A lone histidine, on a short loop between two helices, was the most distinctive residue of this site. Around it lay small residues and a proline, with a hydrophobic helical surface and an arginine-bearing loop nearby. The target was a 4'-phosphopantetheinyl transferase domain-containing protein from Sphingomonadaceae, and the binder was a nanobody. All the structures and binding effects here were computed, and it would take experiments to confirm them.

The target sequence: MHAPVWHTGALPRRFAVGDAPFAWVVRLDDPIVETMARQAPLRSSDLADLASRPQAGMRSLRRQLTKVLIALASGAHPDSISIERLPAGALRVTAPEGWHVSVAGHWPHAAIAIARCPLGVDIEPIGALPPPPDALTIGERHQLRHGTAQDALRRWTAKEAHAKAWGVAAQIDPAHIHTCVSGNQLTAMSREGRTLCDLANLGGLLAALARPVWCGRSNT

The starting nanobody: QVQLQESGGGLVQPGGSLRLSCAASGLTFDIRFMSWYRQAPGKERELVATTNSDGGSTQYADSVKGRFTISRDNAKNTVSLQMNSLKPEDTAVYYCNLMGLDSGILLTYWGQGTQVTVSS

Backbone model:
Amino acid sequence: MHAPVWHTGALPRRFAVGDAPFAWVVRLDDPIVETMARQAPLRSSDLADLASRPQAGMRSLRRQLTKVLIALASGAHPDSISIERLPAGALRVTAPEGWHVSVAGHWPHAAIAIARCPLGVDIEPIGALPPPPDALTIGERHQLRHGTAQDALRRWTAKEAHAKAWGVAAQIDPAHIHTCVSGNQLTAMSREGRTLCDLANLGGLLAALARPVWCGRSNT
Amino acid sequence: QVQLQESGGGLVQPGGSLRLSCAASGLTFDIRFMSWYRQAPGKERELVATTNSDGGSTQYADSVKGRFTISRDNAKNTVSLQMNSLKPEDTAVYYCNLMGLDSGILLTYWGQGTQVTVSS
């Protein structure tokens, strides 16, 4: 399973998505973002979905950039990209088929991650308050008894990404997601399954990307 | 400076054929999508056909599938639209459109349009 490609700012000239997930972190207040967003129209279904959510302006830009990213990765024209929100709150790419997306926001930043298999992404300011202890499992609290606030925030960010990867973020109790560090690997587990969690520090942001452990598995 | 020149429009009988061509010049970046749009009087502009830069994806509006074929000649930076079995409802101004990444920013360029009229 290849590590995610983390990218900030303007997209690379030879943009392509291989076996690894691609995660794009941008500032939504950058004027370049609006120029790119105009290339992918919002449809009436997008507008209806976004009108029901806080910060509709930010979410509109992020939706448009999501369509741009999928178009460039898939080769499908931006006008042909369709995204719906499932009842549990997860996004699903309905055209083109075979693409998965997860988004996160912390104004002015957004993260948009895409892959050929399910995934979840979350971002937090590196200095954000750690989660309360009751959001951690007993085992996590034990592992962290000599840890820092940053260690707890890493577990929290991974739990949020894990919940998004399974499409249950609006419904699951974080205390029912167990994270474990073994060597350089962070995994998360709940009744839905196990994810491999990849973390990155991106200029004052802590980012986490979670994938089911079966994602990107080679048959060789 | 990017310039798009469309050609091949005109008047044709129902059931006839036309071939539109669009030549691009002044390109300083890789094109990601080459497309044809059309706009009939009183209607919004619609995507008719699109192809990506490596030929791996080609898409058509439902109303033209099986009748229209988009093709690209990378050596000449041209895109063509072969339009067969033309119907009166295909009457529109047809526009060539290019999208590409210029310094990591997705930009679009439009031609001036060429009229296609299908009339019995």

Residues are numbered sequentially along each chain, not by an antibody scheme. In the starting model, the nanobody's CDR1, CDR2 and neighboring framework met the target's His77 loop and the residues just beyond it. CDR3 reached across the helical surface to target Leu11.

## Ser53Arg

The first design carried Ser53Arg, in CDR2, and predicted affinity was essentially unchanged. Neither serine nor arginine kept a steady contact with the target, so the added length and charge apparently had no partner. The starting nanobody remained the best design so far.

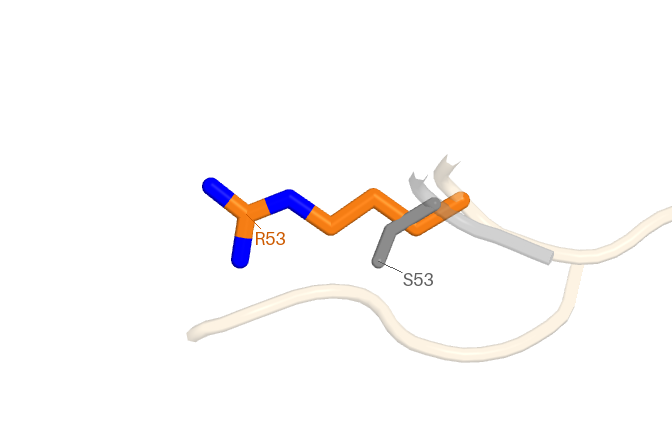
Ser53Arg, with no target residue near enough to draw; in the close-ups, the old side chain is gray, the new one orange and target residues blue. Dashes in these pictures mark polar contacts in a single prediction; some don't hold up in repeat predictions, and the text doesn't count them.

## Gly104Val

Gly104Val, in CDR3, was predicted to destabilize the complex. The glycine had made a backbone-to-backbone hydrogen bond with target Leu11. Valine leaned against target Ala10 and Ile32 instead, while binder Met99 lost target His77 and binder Leu106 lost target Val68. A branched side chain probably disturbed the loop shape that glycine allowed, and the new hydrophobic contacts did not compensate.

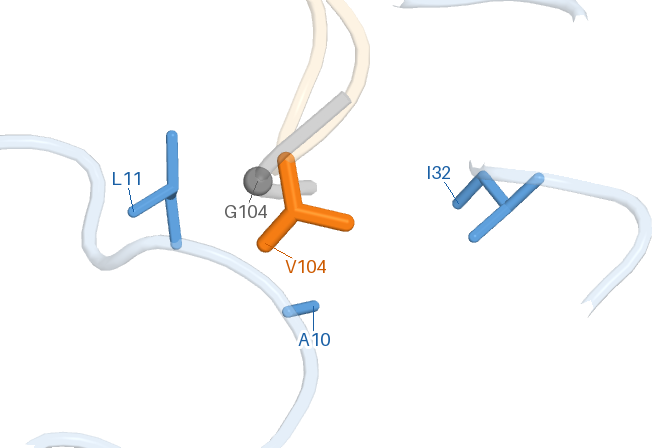
Gly104Val beside target Ala10, Leu11 and Ile32.

## Phe33Ile + Leu107Asn

With Phe33Ile + Leu107Asn, the design ranked far lower, and the complex could no longer be modelled reliably. Phe33, in CDR1, had rested against target Ala71, Gly75, Ala76, His77 and Pro78, whereas Leu107, in CDR3, had only grazed target Thr35 and Gln39. Losing the broad ring seemed the likelier cause, though the two mutations were not separated.

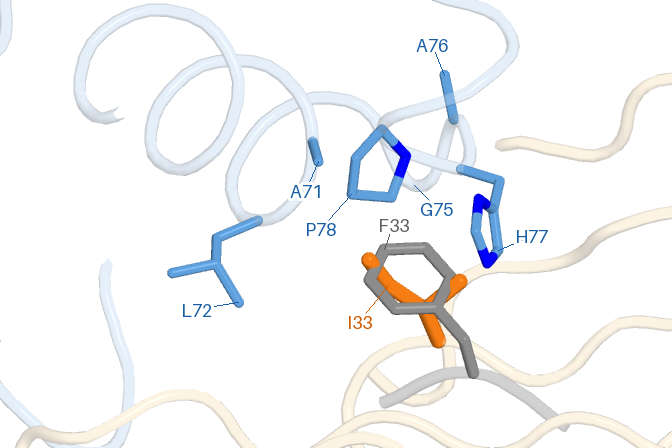
Phe33Ile among target Ala71, Leu72 and Gly75 through Pro78.

## Ser35Arg

Ser35Arg, in CDR1, was computed to be strongly unfavorable. The small serine had hydrogen-bonded to target His77, and with arginine there was no dependable binding arrangement to inspect. A long, charged side chain plausibly could not fit so close to the histidine.

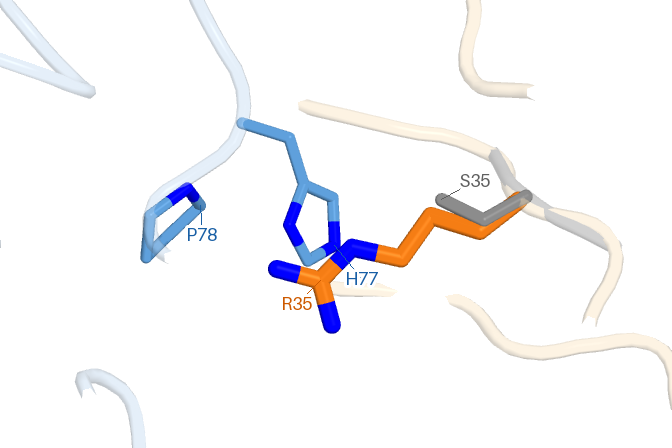
Ser35Arg, laid onto the earlier design's pose, near target His77 and Pro78.

## Phe33Asn

The next design, Phe33Asn, was predicted to bind much worse, and its position on the target became uncertain. This time the mutation stood alone, so the loss could be assigned to position 33. Small target residues such as glycine and alanine leave a surface that a flat ring can cover closely. Asparagine, shorter and polar, presumably could not do that job.

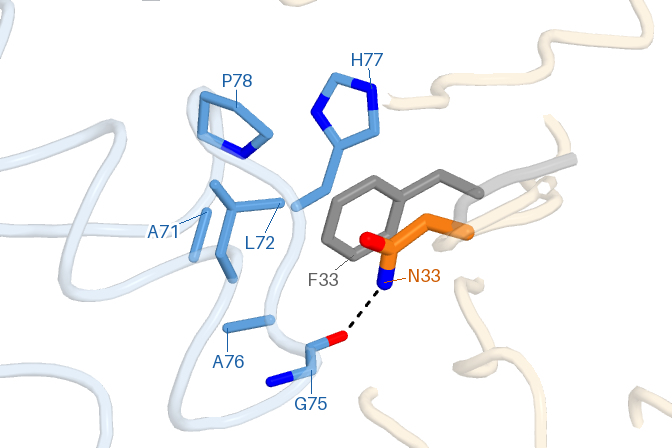
Phe33Asn with target Ala71, Leu72 and the Gly75 to Pro78 stretch.

## Ser53Arg + Ser57Arg

Ser53Arg + Ser57Arg, both in CDR2, left the ranking about where it was. Position 53 again found no steady partner. Ser57 had brushed target Gly75 and Ala76, and the longer arginine lay more fully against them, while binder Leu101 picked up target Arg13. The extra contact brought no clear predicted benefit, and the starting nanobody stayed the best design so far.

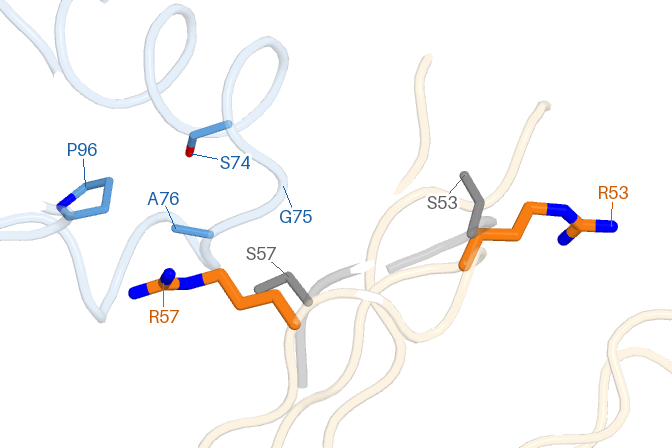
Ser57Arg and Ser53Arg, with target Ser74, Gly75, Ala76 and Pro96.

## Leu107Ile + Thr108Ile

Predicted affinity fell with Leu107Ile + Thr108Ile, in CDR3. Ile107 skimmed target Gln39 but no longer Thr35, and Ile108 sat against Gln39 as threonine had. Elsewhere, binder Tyr37 settled against target Asp79, and binder Asp54 gained a salt bridge to target Arg14. Those contacts did not explain the decline, although removing a hydroxyl beside a polar glutamine may have contributed.

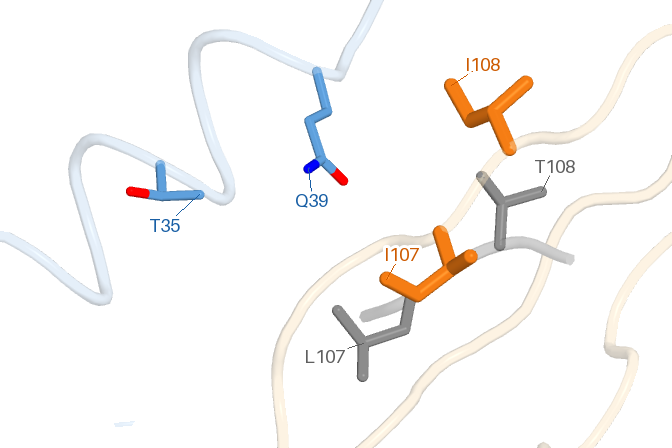
Thr108Ile and Leu107Ile near target Thr35 and Gln39.

## Ser57Arg + Ser103Arg + Leu107Val

Ser57Arg + Ser103Arg + Leu107Val was predicted to stabilize the complex. In CDR2, Arg57 lay against target Ala76, which serine had only brushed. In CDR3, Arg103 stayed at the fringe of target Ala10, and Val107 kept leucine's light contact with target Thr35 and Gln39. Binder Ile105 gained target Thr35, while binder Met99 lost target His77.

These modest shifts did not single out a cause, and Arg57 had already appeared in a design with no clear gain. All three mutations were carried forward in the new best design so far.

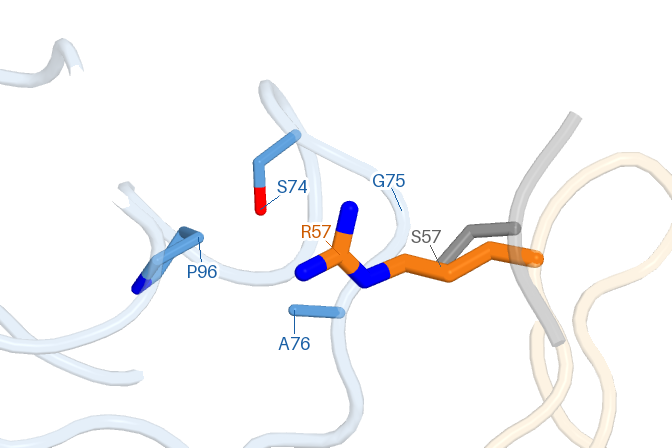
Ser57Arg alongside target Ser74, Gly75, Ala76 and Pro96.

## Phe33Leu + Ser35Thr + Val107Ala

Phe33Leu + Ser35Thr + Val107Ala ranked far below the best design so far and gave no trustworthy model of the complex. Leucine kept position 33 hydrophobic but lacked the ring that had covered the target's His77 loop. Threonine added a methyl group where serine had bonded to that histidine, and alanine trimmed a peripheral CDR3 side chain. The result fitted a need for the ring, without isolating it.

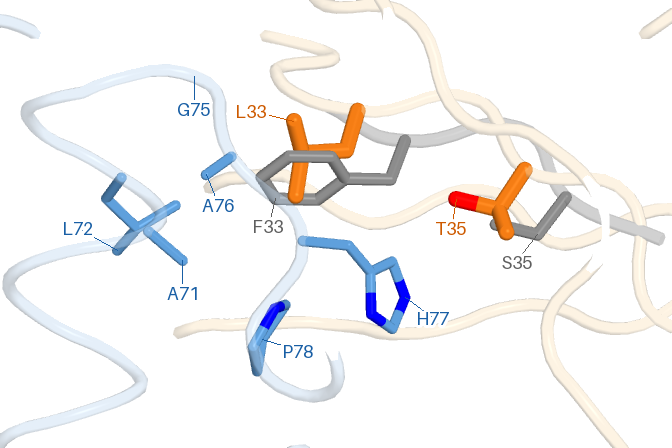
Phe33Leu and Ser35Thr facing target Ala71, Leu72 and Gly75 through Pro78.

## Arg32Leu + Val107Leu

The design with Arg32Leu + Val107Leu was predicted to bind worse. Arg32, in CDR1, had lain against target Leu72 and hydrogen-bonded to its backbone; leucine hardly reached it. Position 107 stayed marginal.

Binder Thr108 gained a hydrogen bond to target Gln39, but binder Asn52 lost one to the backbone of target Gly75. Binder Phe33 also left target Ala71, and binder Met99 left Gln39. The fit seemed to have loosened in several places, and either mutation could have contributed.

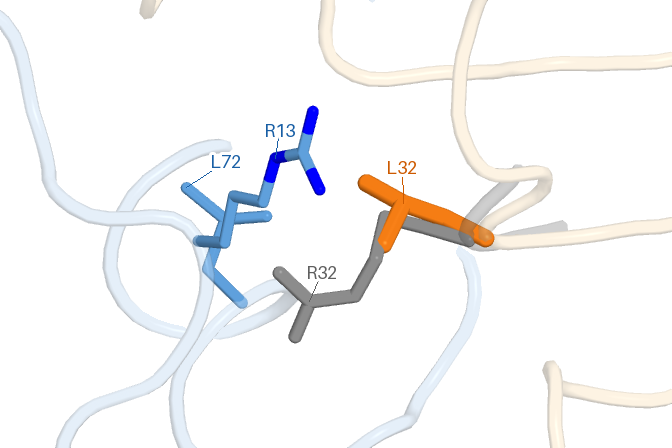
Arg32Leu next to target Arg13 and Leu72.

## Phe33Leu + Ser35Val + Leu101Phe

Predicted affinity dropped sharply with Phe33Leu + Ser35Val + Leu101Phe, and the nanobody could not be placed with confidence. The Phe33 ring was gone again, and valine could not hydrogen-bond to target His77 as serine had. In CDR3, a bulkier ring replaced Leu101, which had nestled against target Arg13 and Leu72. Any of these could have hurt, but every design lacking Phe33 had fared the same way.

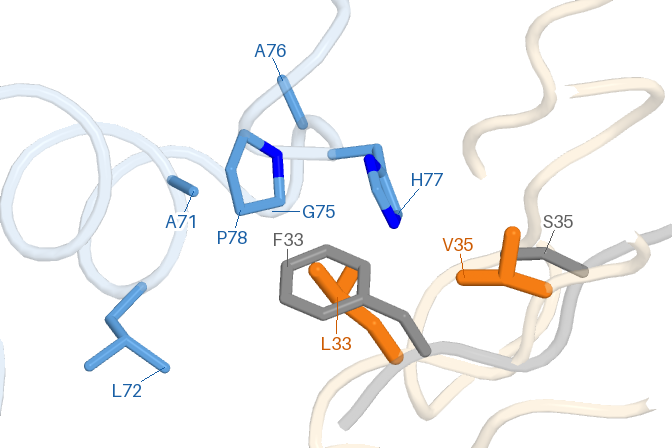
Phe33Leu and Ser35Val, with target Ala71, Leu72 and Gly75 through Pro78.

## Thr108Tyr

Thr108Tyr, in CDR3, was computed to be unfavorable. Tyrosine kept threonine's contact with target Gln39 and added a backbone hydrogen bond to it. Binder Arg57 gained a hydrogen bond to the backbone of target Ser74, and binder Leu106 reached target Ala40, but binder Met99 lost Gln39. The large ring may have crowded this corner; the added contacts would not have suggested the outcome.

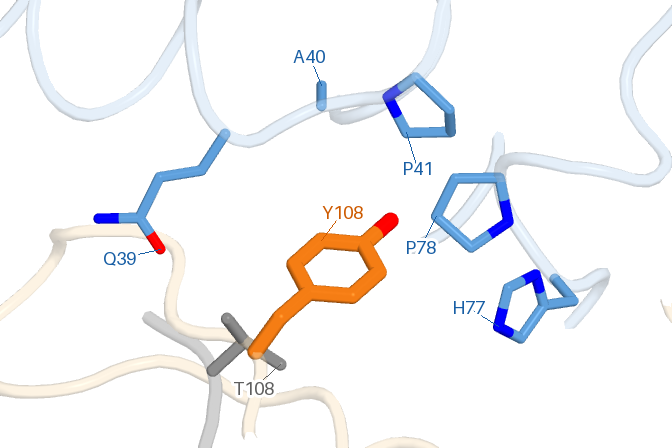
Thr108Tyr near target Gln39, Ala40, Pro41, His77 and Pro78.

## Arg32Pro + Ser53Arg

Arg32Pro + Ser53Arg ranked higher. Proline gave up arginine's hydrogen bond to the backbone of target Leu72 but stayed snug against that residue, while Arg53 still had no steady partner. Binder Asp30 lost its salt bridge to target Arg13, and binder Ser35 and Tyr37 lost their hydrogen bonds to target His77 and Asp79.

The contacts therefore did not explain the gain. Proline may have stiffened CDR1 just before Phe33, and the earlier neutral results with Ser53Arg pointed toward position 32, but proline was never tested alone. Both mutations were kept in the best design so far.

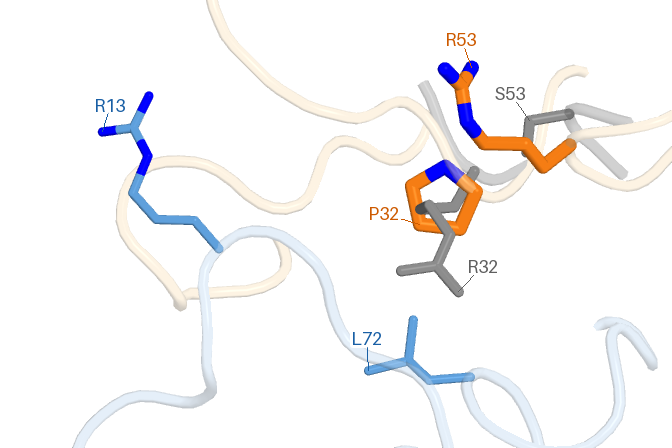
Arg32Pro and Ser53Arg, with target Arg13 and Leu72.

## Arg103Phe

Arg103Phe, in CDR3, lowered predicted affinity. Arginine had lightly touched target Ala10 and Arg13, and phenylalanine only skirted Ala10. With so little surface to bury, a hydrophobic ring was probably less suitable than a side chain comfortable in water.

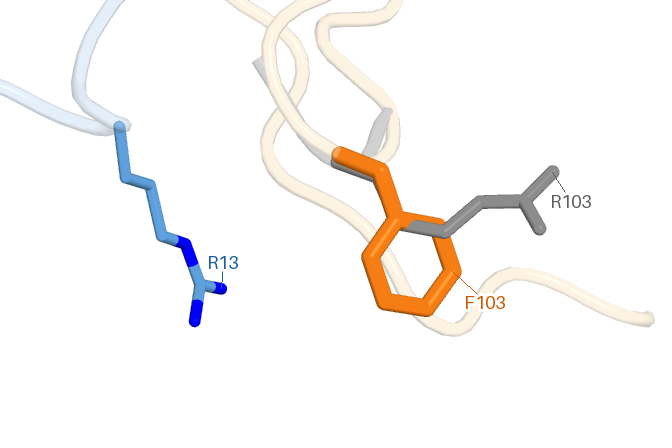
Arg103Phe near target Arg13.

## Gln59Glu

With Gln59Glu, in CDR2, predicted affinity rose. Glutamate kept glutamine's hydrogen bonds to target Ser80 and the backbone of target His77, while binder Ile105 lost target Thr35. The two side chains have nearly the same shape, but a carboxylate is the stronger hydrogen-bond acceptor, which may have strengthened the existing bonds. This mutation was carried forward.

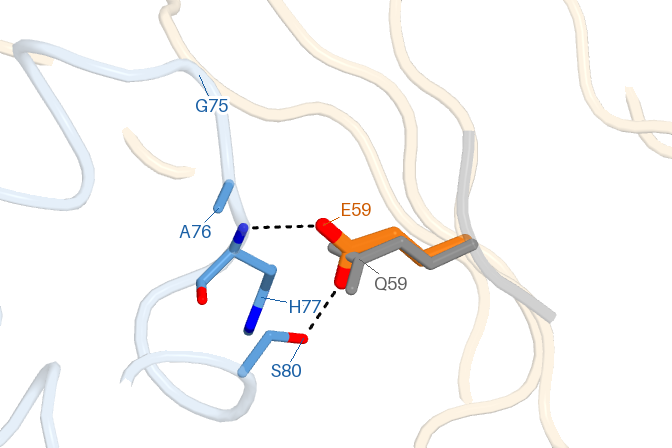
Gln59Glu beside target Gly75, Ala76, His77 and Ser80.

## The resulting nanobody

The best design overall combined Arg32Pro + Ser53Arg + Ser57Arg + Gln59Glu + Ser103Arg + Leu107Val. It was predicted to bind far better than the starting nanobody, and its interface was modelled with confidence.

Its sequence: QVQLQESGGGLVQPGGSLRLSCAASGLTFDIPFMSWYRQAPGKERELVATTNRDGGRTEYADSVKGRFTISRDNAKNTVSLQMNSLKPEDTAVYYCNLMGLDRGILVTYWGQGTQVTVSS

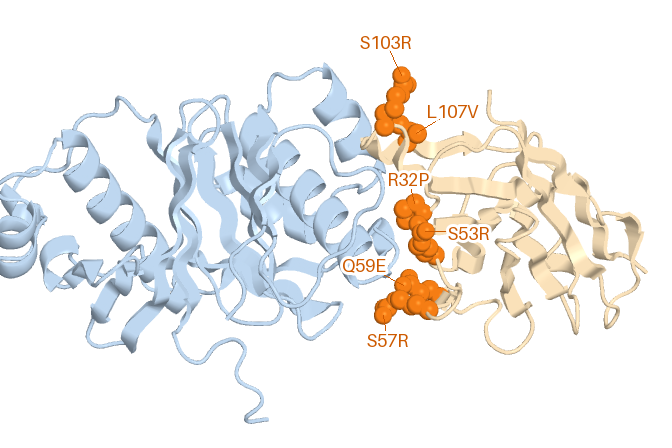
The whole final complex, with the target pale blue, the binder pale orange and the side chains that differ from the start as orange spheres.

## What the target wanted

The predictions favored close coverage of the target's His77 loop, centered on the aromatic ring of binder Phe33. Binder Leu47, Thr50, Asn52, Arg57 and Met99 also lay along that stretch. Binder position 59 did best with an acidic acceptor for target Ser80 and the His77 backbone. Position 35 appeared to need a small side chain, even though its hydrogen bond proved dispensable, and the best design used proline at position 32 against target Leu72.

In CDR3, the predictions favored glycine at position 104, bonding to the backbone of target Leu11. Hydrophobic Ile105 covered target Ile32 and Met36, and Leu106 met target Gln39 and Val68, though neither was varied. Arginine was preferred to phenylalanine at the marginal position 103, and threonine to tyrosine at 108.

The changes to avoid were replacing the Phe33 ring, crowding positions 35 or 104, and adding large hydrophobic groups at the edges of CDR3. Binder Arg53 showed no benefit alone and ended up near the like charge of target Arg14, so it was not a feature to copy on this evidence. Throughout, preserving the central fit appeared to matter more to predicted binding than adding contacts.